The starting design is an antibody Fv set against ParE, a plasmid stabilization system protein from Propionibacteriaceae. Its heavy chain lies across acidic helices, and its light chain reaches the tip of the first helix. However plausible they seem, all structures and binding effects here are computed, not measured.

Target: MSRPLHYSPEALAQLDELEIYLVERAGPRIADAYLDRLLAYCDRLAEDPIVGHHRDDLLPGLMTRVFEKSRVVCFLQTSSGVHVIAIYGSGQDWEHHLRDSAP

Starting design: VH: QVQLLQSGAELVRPGASVTLSCKASGYTFRSLLMHWVKQTPVRGLDWIGAFLGKREIHASNQKVKGRAILTADKSSSTAYMELRSLTSEDSAVYYCTRSRRSAAMDVWGTGTTVTVSS VL: DVLMTQTPLSLPVSLGGQASISCRSSQSLLNSFGDTALEWYLQKPGQSPKLLIYKASIRASGVPDRFSGSGSGTDFTLKISRVETEDLGVYYCFQNRIIPLTFGGGTKLEIK

Here is the predicted structure of the unmutated complex.
Amino acid sequence: MSRPLHYSPEALAQLDELEIYLVERAGPRIADAYLDRLLAYCDRLAEDPIVGHHRDDLLPGLMTRVFEKSRVVCFLQTSSGVHVIAIYGSGQDWEHHLRDSAP
Amino acid sequence: QVQLLQSGAELVRPGASVTLSCKASGYTFRSLLMHWVKQTPVRGLDWIGAFLGKREIHASNQKVKGRAILTADKSSSTAYMELRSLTSEDSAVYYCTRSRRSAAMDVWGTGTTVTVSS
Amino acid sequence: DVLMTQTPLSLPVSLGGQASISCRSSQSLLNSFGDTALEWYLQKPGQSPKLLIYKASIRASGVPDRFSGSGSGTDFTLKISRVETEDLGVYYCFQNRIIPLTFGGGTKLEIK
């Protein structure tokens, strides 16, 4: 069983920025292939069983998974589905960013 | 120079459908992160929804919710919005606009006036 | 939905004067990047909207430094020093944190 997958505005902005970065660095063909794999990976986050590292210390219910050793996908599971709330580069200080934005 | 060129004005009857187009030029339309915004004199600007590549995101604007279908054609760098079951409440100017993370909605289309005549 | 409340609805000013526009959100706009997802747009008569300010305080490219944005959390202000005729139009705040994305009701800047 899979649940609806949603993206936050922040996650959408990060995907857009990542495409720009990859096109500039590696060209559009490589960028498209990488993003297709990343989006497919995100789709699988919503398939049962939903698996990830629990990070309730950052946000209640937060889970994270690492895509290809390059991106940390931050997501929540709720009654309405799985919500990708951010996608950080592995070199970012993403833990502090999440603590500062917590409600 | 990046531009978003929108289709021309539409005069339609209630109950009909209309499809608005938005063509990007001067830039490779890669991410397809495109927003659609409605404008009326009474309500001002209302966000309708956005489309990201393989995903479609709709706003909870009650007047167009469920009736707006957002698509894109990467090969022609064109975004589309189909509005179904039109009423006089849908008479408005509709904008497409591109967002970038650091620059927000930094490129706006020319706008398309839709008039739903009774 | 996040409610964005702008005041005033109409703001008459003298040329060369100063204008101040308030925008309040019903929820915090601080995002997971540590940025405030608050933007300001100007729509001049007969034109499409144009981005002025993003992240609450950062001027978009080509925007004169007489425009400044400030605020955090839920309370935001756009200030315009030395108002010129080219500044006339309707100003909108916009939140880009929580879907559905929402605009304020607008503030019309006009000459006294």

Binder residues carry H: or L: for the heavy or light chain, target residues have no prefix, and numbering is sequential along each chain. H:Leu33, H:Leu52 and H:Ile57 gather around Leu12, while H:Arg30, H:Lys54, H:Arg55 and H:Arg100 form salt bridges. CDR-L1 meets Glu10 and Tyr88, and CDR-L3 rests on Pro9. Each mutant is compared with the template, the best design so far.

What does H:Lys54Arg do in CDR-H2? The predicted effect is neutral, so lysine stays. Arginine keeps lysine's salt bridge to Asp36, adds one to Asp32 and leans on Leu39. Either positive side chain seems to serve this acidic patch.

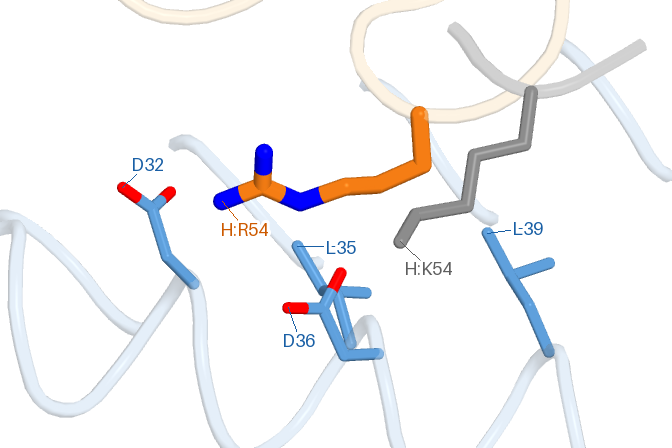
H:Lys54Arg is shown with the old side chain gray, the new one orange, and target Asp32, Leu35, Asp36 and Leu39 blue. In every panel, a dashed line is a polar contact in that particular model; the text follows the consensus of the predictions, so the two can differ.

How does L:Ala37Leu fare in CDR-L1? It comes out behind in the prediction and is dropped. Alanine has no steady target contact, and the mutant cannot be placed reliably, which leaves the cause unclear.

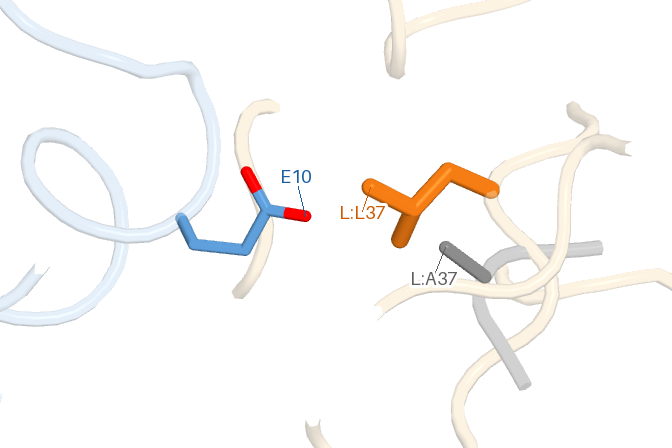
L:Ala37Leu is shown with target Glu10.

What follows from L:Ser32Ile in the same loop? The predicted effect is positive, and this mutant becomes the template. Serine hydrogen-bonds to Glu10, Tyr88 and Ser101; isoleucine instead lies against Glu10, His97 and Ser101, with a backbone hydrogen bond to His97. L:Arg97 also gains a salt bridge to Glu10. Covering more surface may outweigh serine's polar bonds.

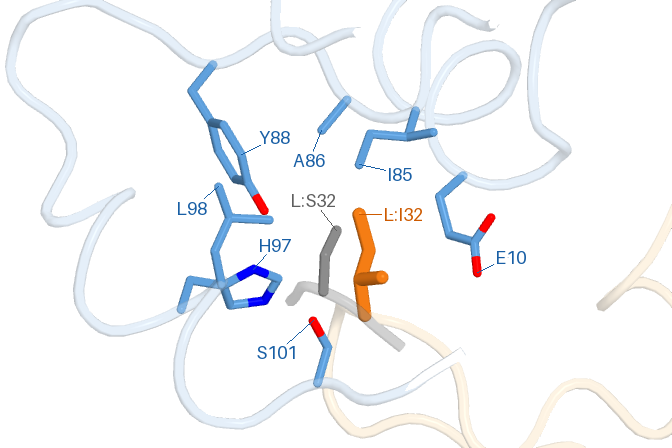
L:Ser32Ile appears among target residues including Glu10, Tyr88, His97 and Ser101.

What does L:Ala37Leu do on this template? The predicted effect is again negative, and alanine stays. Where alanine makes no lasting contact, leucine only grazes Glu10, and the bridge from L:Arg97 to Glu10 disappears. The extra bulk may disturb its neighbours.

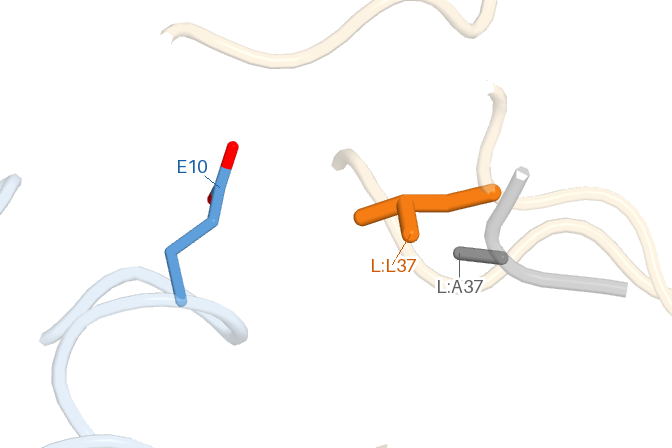
L:Ala37Leu appears beside target Glu10.

How does H:Arg100Asn compare in CDR-H3? It comes out level in the prediction and is not kept. Arginine pairs with Glu19 and touches Ile20, whereas the shorter, uncharged asparagine holds neither. Gains elsewhere, including a hydrogen bond from L:Asn31 to Glu10, may compensate.

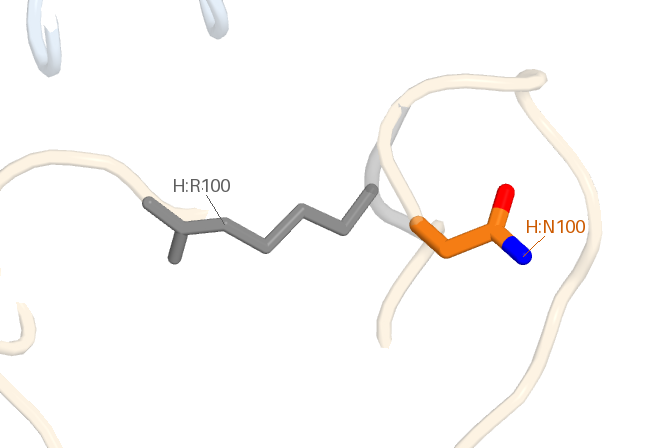
H:Arg100Asn is shown with the old binder laid onto the new pose and no target residue near enough to draw.

What happens with L:Ile99Ser in CDR-L3? This mutant falls behind in the prediction and is set aside. Isoleucine rests against Pro9, but the small, polar serine merely brushes Tyr7. Losing nonpolar cover on the proline ring is a likely cost, though H:Arg100 also lets go of Glu19 and Ile20.

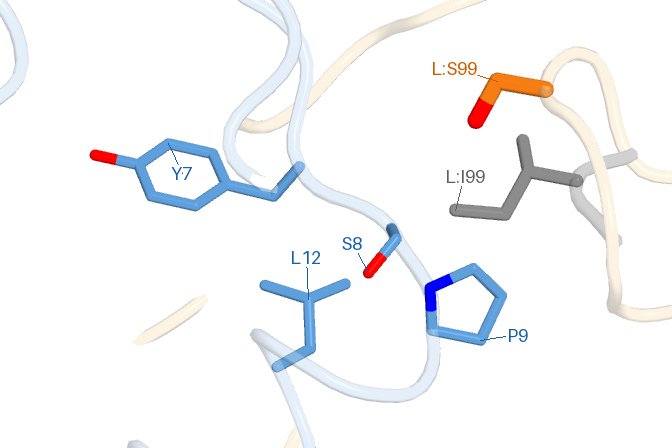
L:Ile99Ser is shown with target Tyr7, Ser8, Pro9 and Leu12.

And with L:Ile99Phe? It comes out ahead in the prediction and is carried forward. Phenylalanine keeps the contact with Pro9 and extends to Leu12. Its broad ring probably covers this nonpolar patch more fully, enough to offset L:Ile32 losing its bond to His97 and its contact with Ser101.

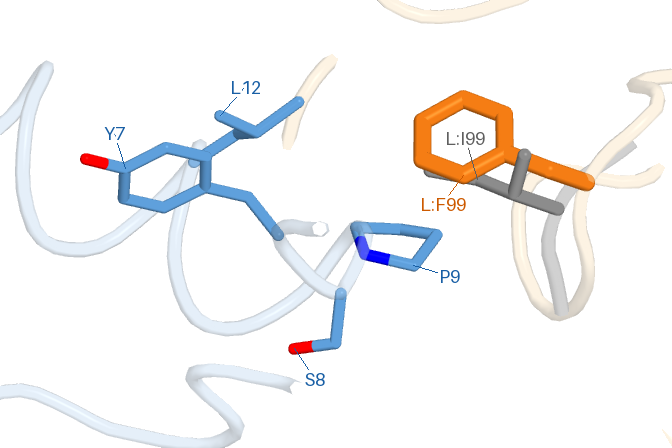
L:Ile99Phe is shown with target Tyr7, Ser8, Pro9 and Leu12.

What does the nearby edit L:Leu101Phe bring? Its predicted effect is negative, so leucine remains. Phenylalanine presses on Pro9, which leucine only skims, but H:Leu33 loses contact with Leu12. A ring here may crowd the neighbouring heavy chain.

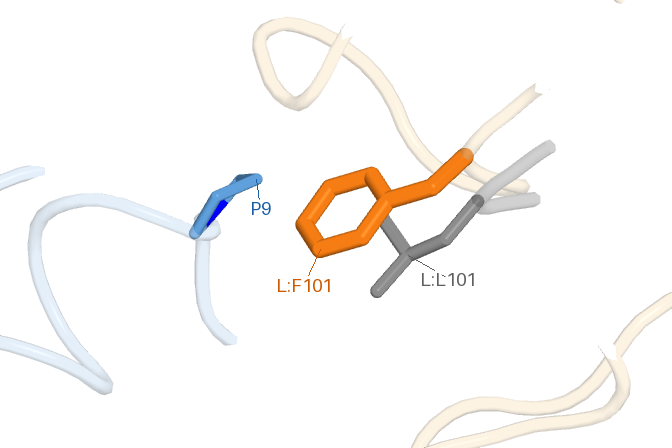
L:Leu101Phe appears beside target Pro9.

How does H:Lys54Arg fare on the current template? The prediction is essentially unchanged, and so the template stands. Lysine now has no steady partner, while arginine bridges to Glu19, Asp32 and Asp36 and lies along Leu35 and Leu39. These richer contacts do not explain the tie.

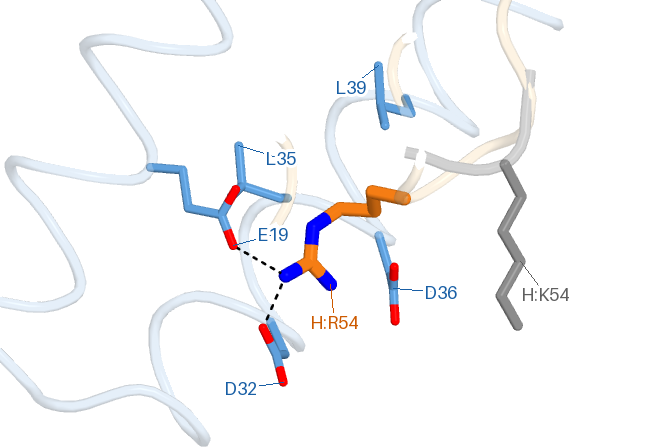
H:Lys54Arg is shown with target Glu19, Asp32, Leu35, Asp36 and Leu39, the old binder laid onto the new pose.

What comes of L:Phe33Leu in CDR-L1? The mutant draws level in the prediction and is not adopted. Both side chains touch Glu10 and Gln14. Leucine also meets Tyr88 and trades the ring's contact with His97 for a backbone hydrogen bond, suggesting that an aromatic ring is dispensable here.

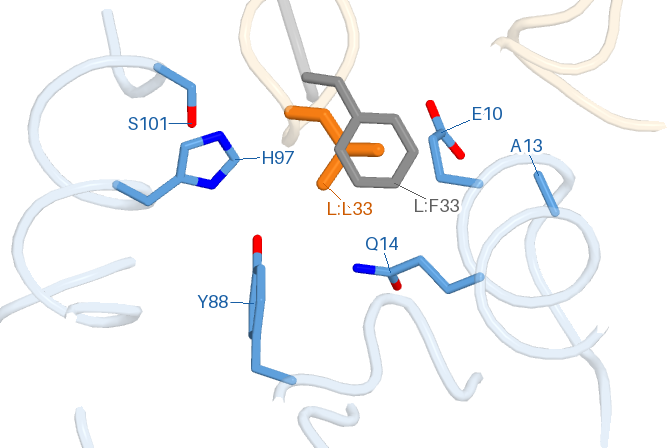
L:Phe33Leu appears among target residues including Glu10, Gln14, Tyr88 and His97.

How does L:Phe99Gly compare? It comes out far behind in the prediction, and phenylalanine stays. With no side chain, glycine gives up Pro9 and Leu12, and the binder shifts on the target. Together with the serine result, this suggests that nonpolar bulk here anchors the interface.

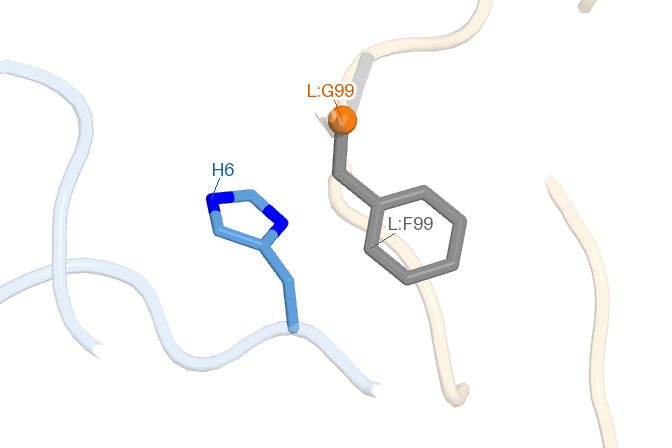
L:Phe99Gly is shown with target His6, the old binder laid onto the new pose.

What do H:Ala103Thr in CDR-H3 and L:Gly34Lys in CDR-L1 do together? Their predicted effect is positive, and both enter the template. Threonine loses alanine's faint touch on Ala13. Lysine lies against Asp100 and Ser101, where glycine only grazes Ser101. Its length and charge may suit the target's tail, but neither edit is tried alone, so neither can take the credit.

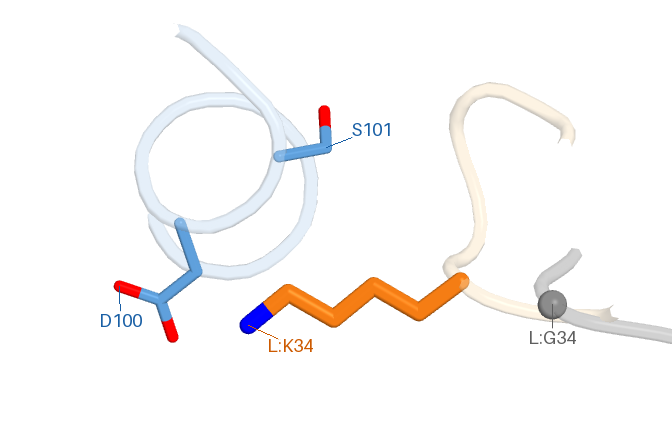
L:Gly34Lys is shown with target Asp100 and Ser101.

What is the effect of L:Phe33Asn? The prediction puts it ahead, making it the template. Phenylalanine sits against Glu10, Ala86, Tyr88 and His97; asparagine stays against Tyr88 and hydrogen-bonds to both it and Glu10. An amide probably matches their hydroxyl and carboxylate in a way that neither phenylalanine nor leucine can.

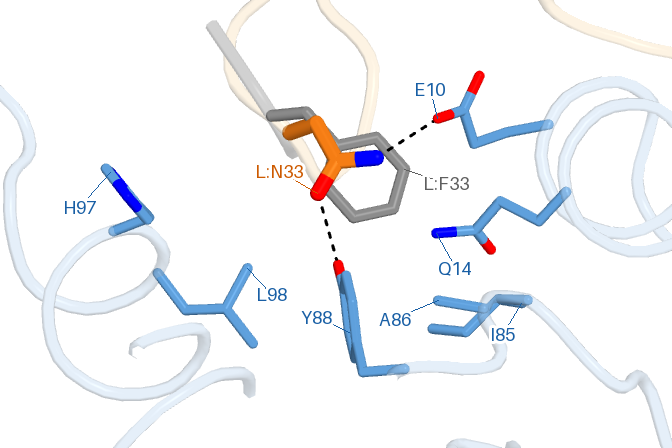
L:Phe33Asn appears among target residues including Glu10, Ala86, Tyr88 and His97.

What about H:Leu33Asn in CDR-H1? The predicted effect is negative, and the edit is dropped. Leucine fits against Leu12 and Asp16, with a backbone hydrogen bond to Asp16. Asparagine keeps none of this, and H:Leu32 loses its own bond to Asp16. A nonpolar side chain seems to hold this loop on the helix.

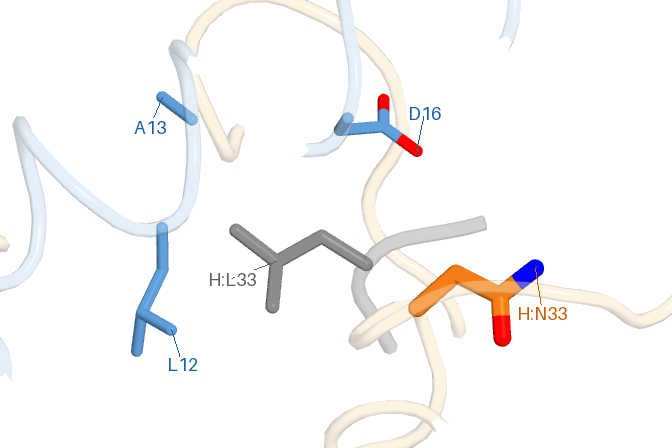
H:Leu33Asn is shown with target Leu12, Ala13 and Asp16.

How does L:Asn31Tyr fare in CDR-L1? It lands far behind in the prediction, so asparagine remains. Tyrosine leans on Glu10, which asparagine hardly reaches, but L:Asn33 loses its hydrogen bond to Glu10, L:Ile32 leaves Ala86, and H:Arg100 loses its bridge to Asp16. The large ring may displace more useful contacts.

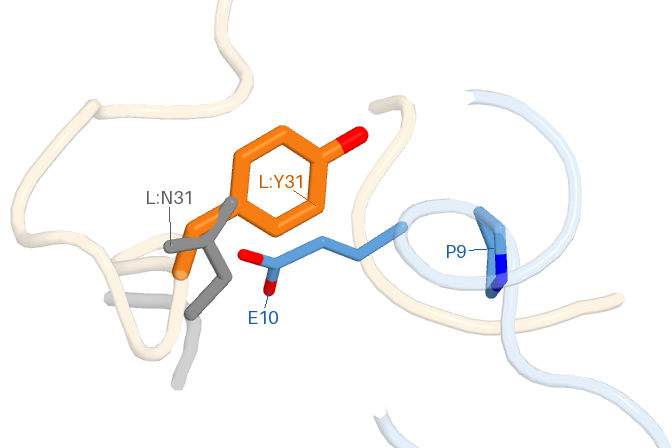
L:Asn31Tyr is shown with target Pro9 and Glu10.

The best design overall carries H:Ala103Thr, L:Ser32Ile, L:Phe33Asn, L:Gly34Lys and L:Ile99Phe. It comes out far ahead of the start in the prediction, with a confidently modelled interface.

Final design: VH: QVQLLQSGAELVRPGASVTLSCKASGYTFRSLLMHWVKQTPVRGLDWIGAFLGKREIHASNQKVKGRAILTADKSSSTAYMELRSLTSEDSAVYYCTRSRRSTAMDVWGTGTTVTVSS VL: DVLMTQTPLSLPVSLGGQASISCRSSQSLLNINKDTALEWYLQKPGQSPKLLIYKASIRASGVPDRFSGSGSGTDFTLKISRVETEDLGVYYCFQNRIFPLTFGGGTKLEIK

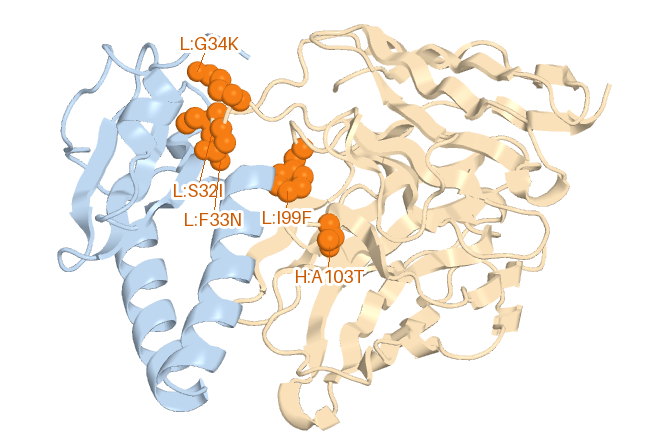
The final complex shows the target pale blue, the binder pale orange, and side chains that differ from the start as orange spheres.

Against this target, the predictions favor nonpolar cover over Pro9 and Leu12, with a large ring at L:Phe99 and leucines at H:Leu33 and L:Leu101. In CDR-L1 they favor mixed chemistry: nonpolar L:Ile32 against Ile85, Ala86 and Leu98, and the amide of L:Asn33 bonding to Glu10 and Tyr88. L:Lys34, which ends up bonded to the backbone of Leu98, is supported only in company with H:Thr103.

Around these, positive side chains meet the target's acids: H:Arg30 and H:Lys54 at Asp32, H:Arg55 at Asp43, H:Arg100 at Asp16, and H:Arg101 at Glu10 and Glu17. Yet extra bridges from H:Lys54Arg bring no predicted gain, and H:Arg100Asn no clear loss. The predictions argue against shrinking L:Phe99 to a small residue, making H:Leu33 polar, or adding bulk at L:Asn31, L:Ala37 or L:Leu101, even where the larger side chain touches more of the target.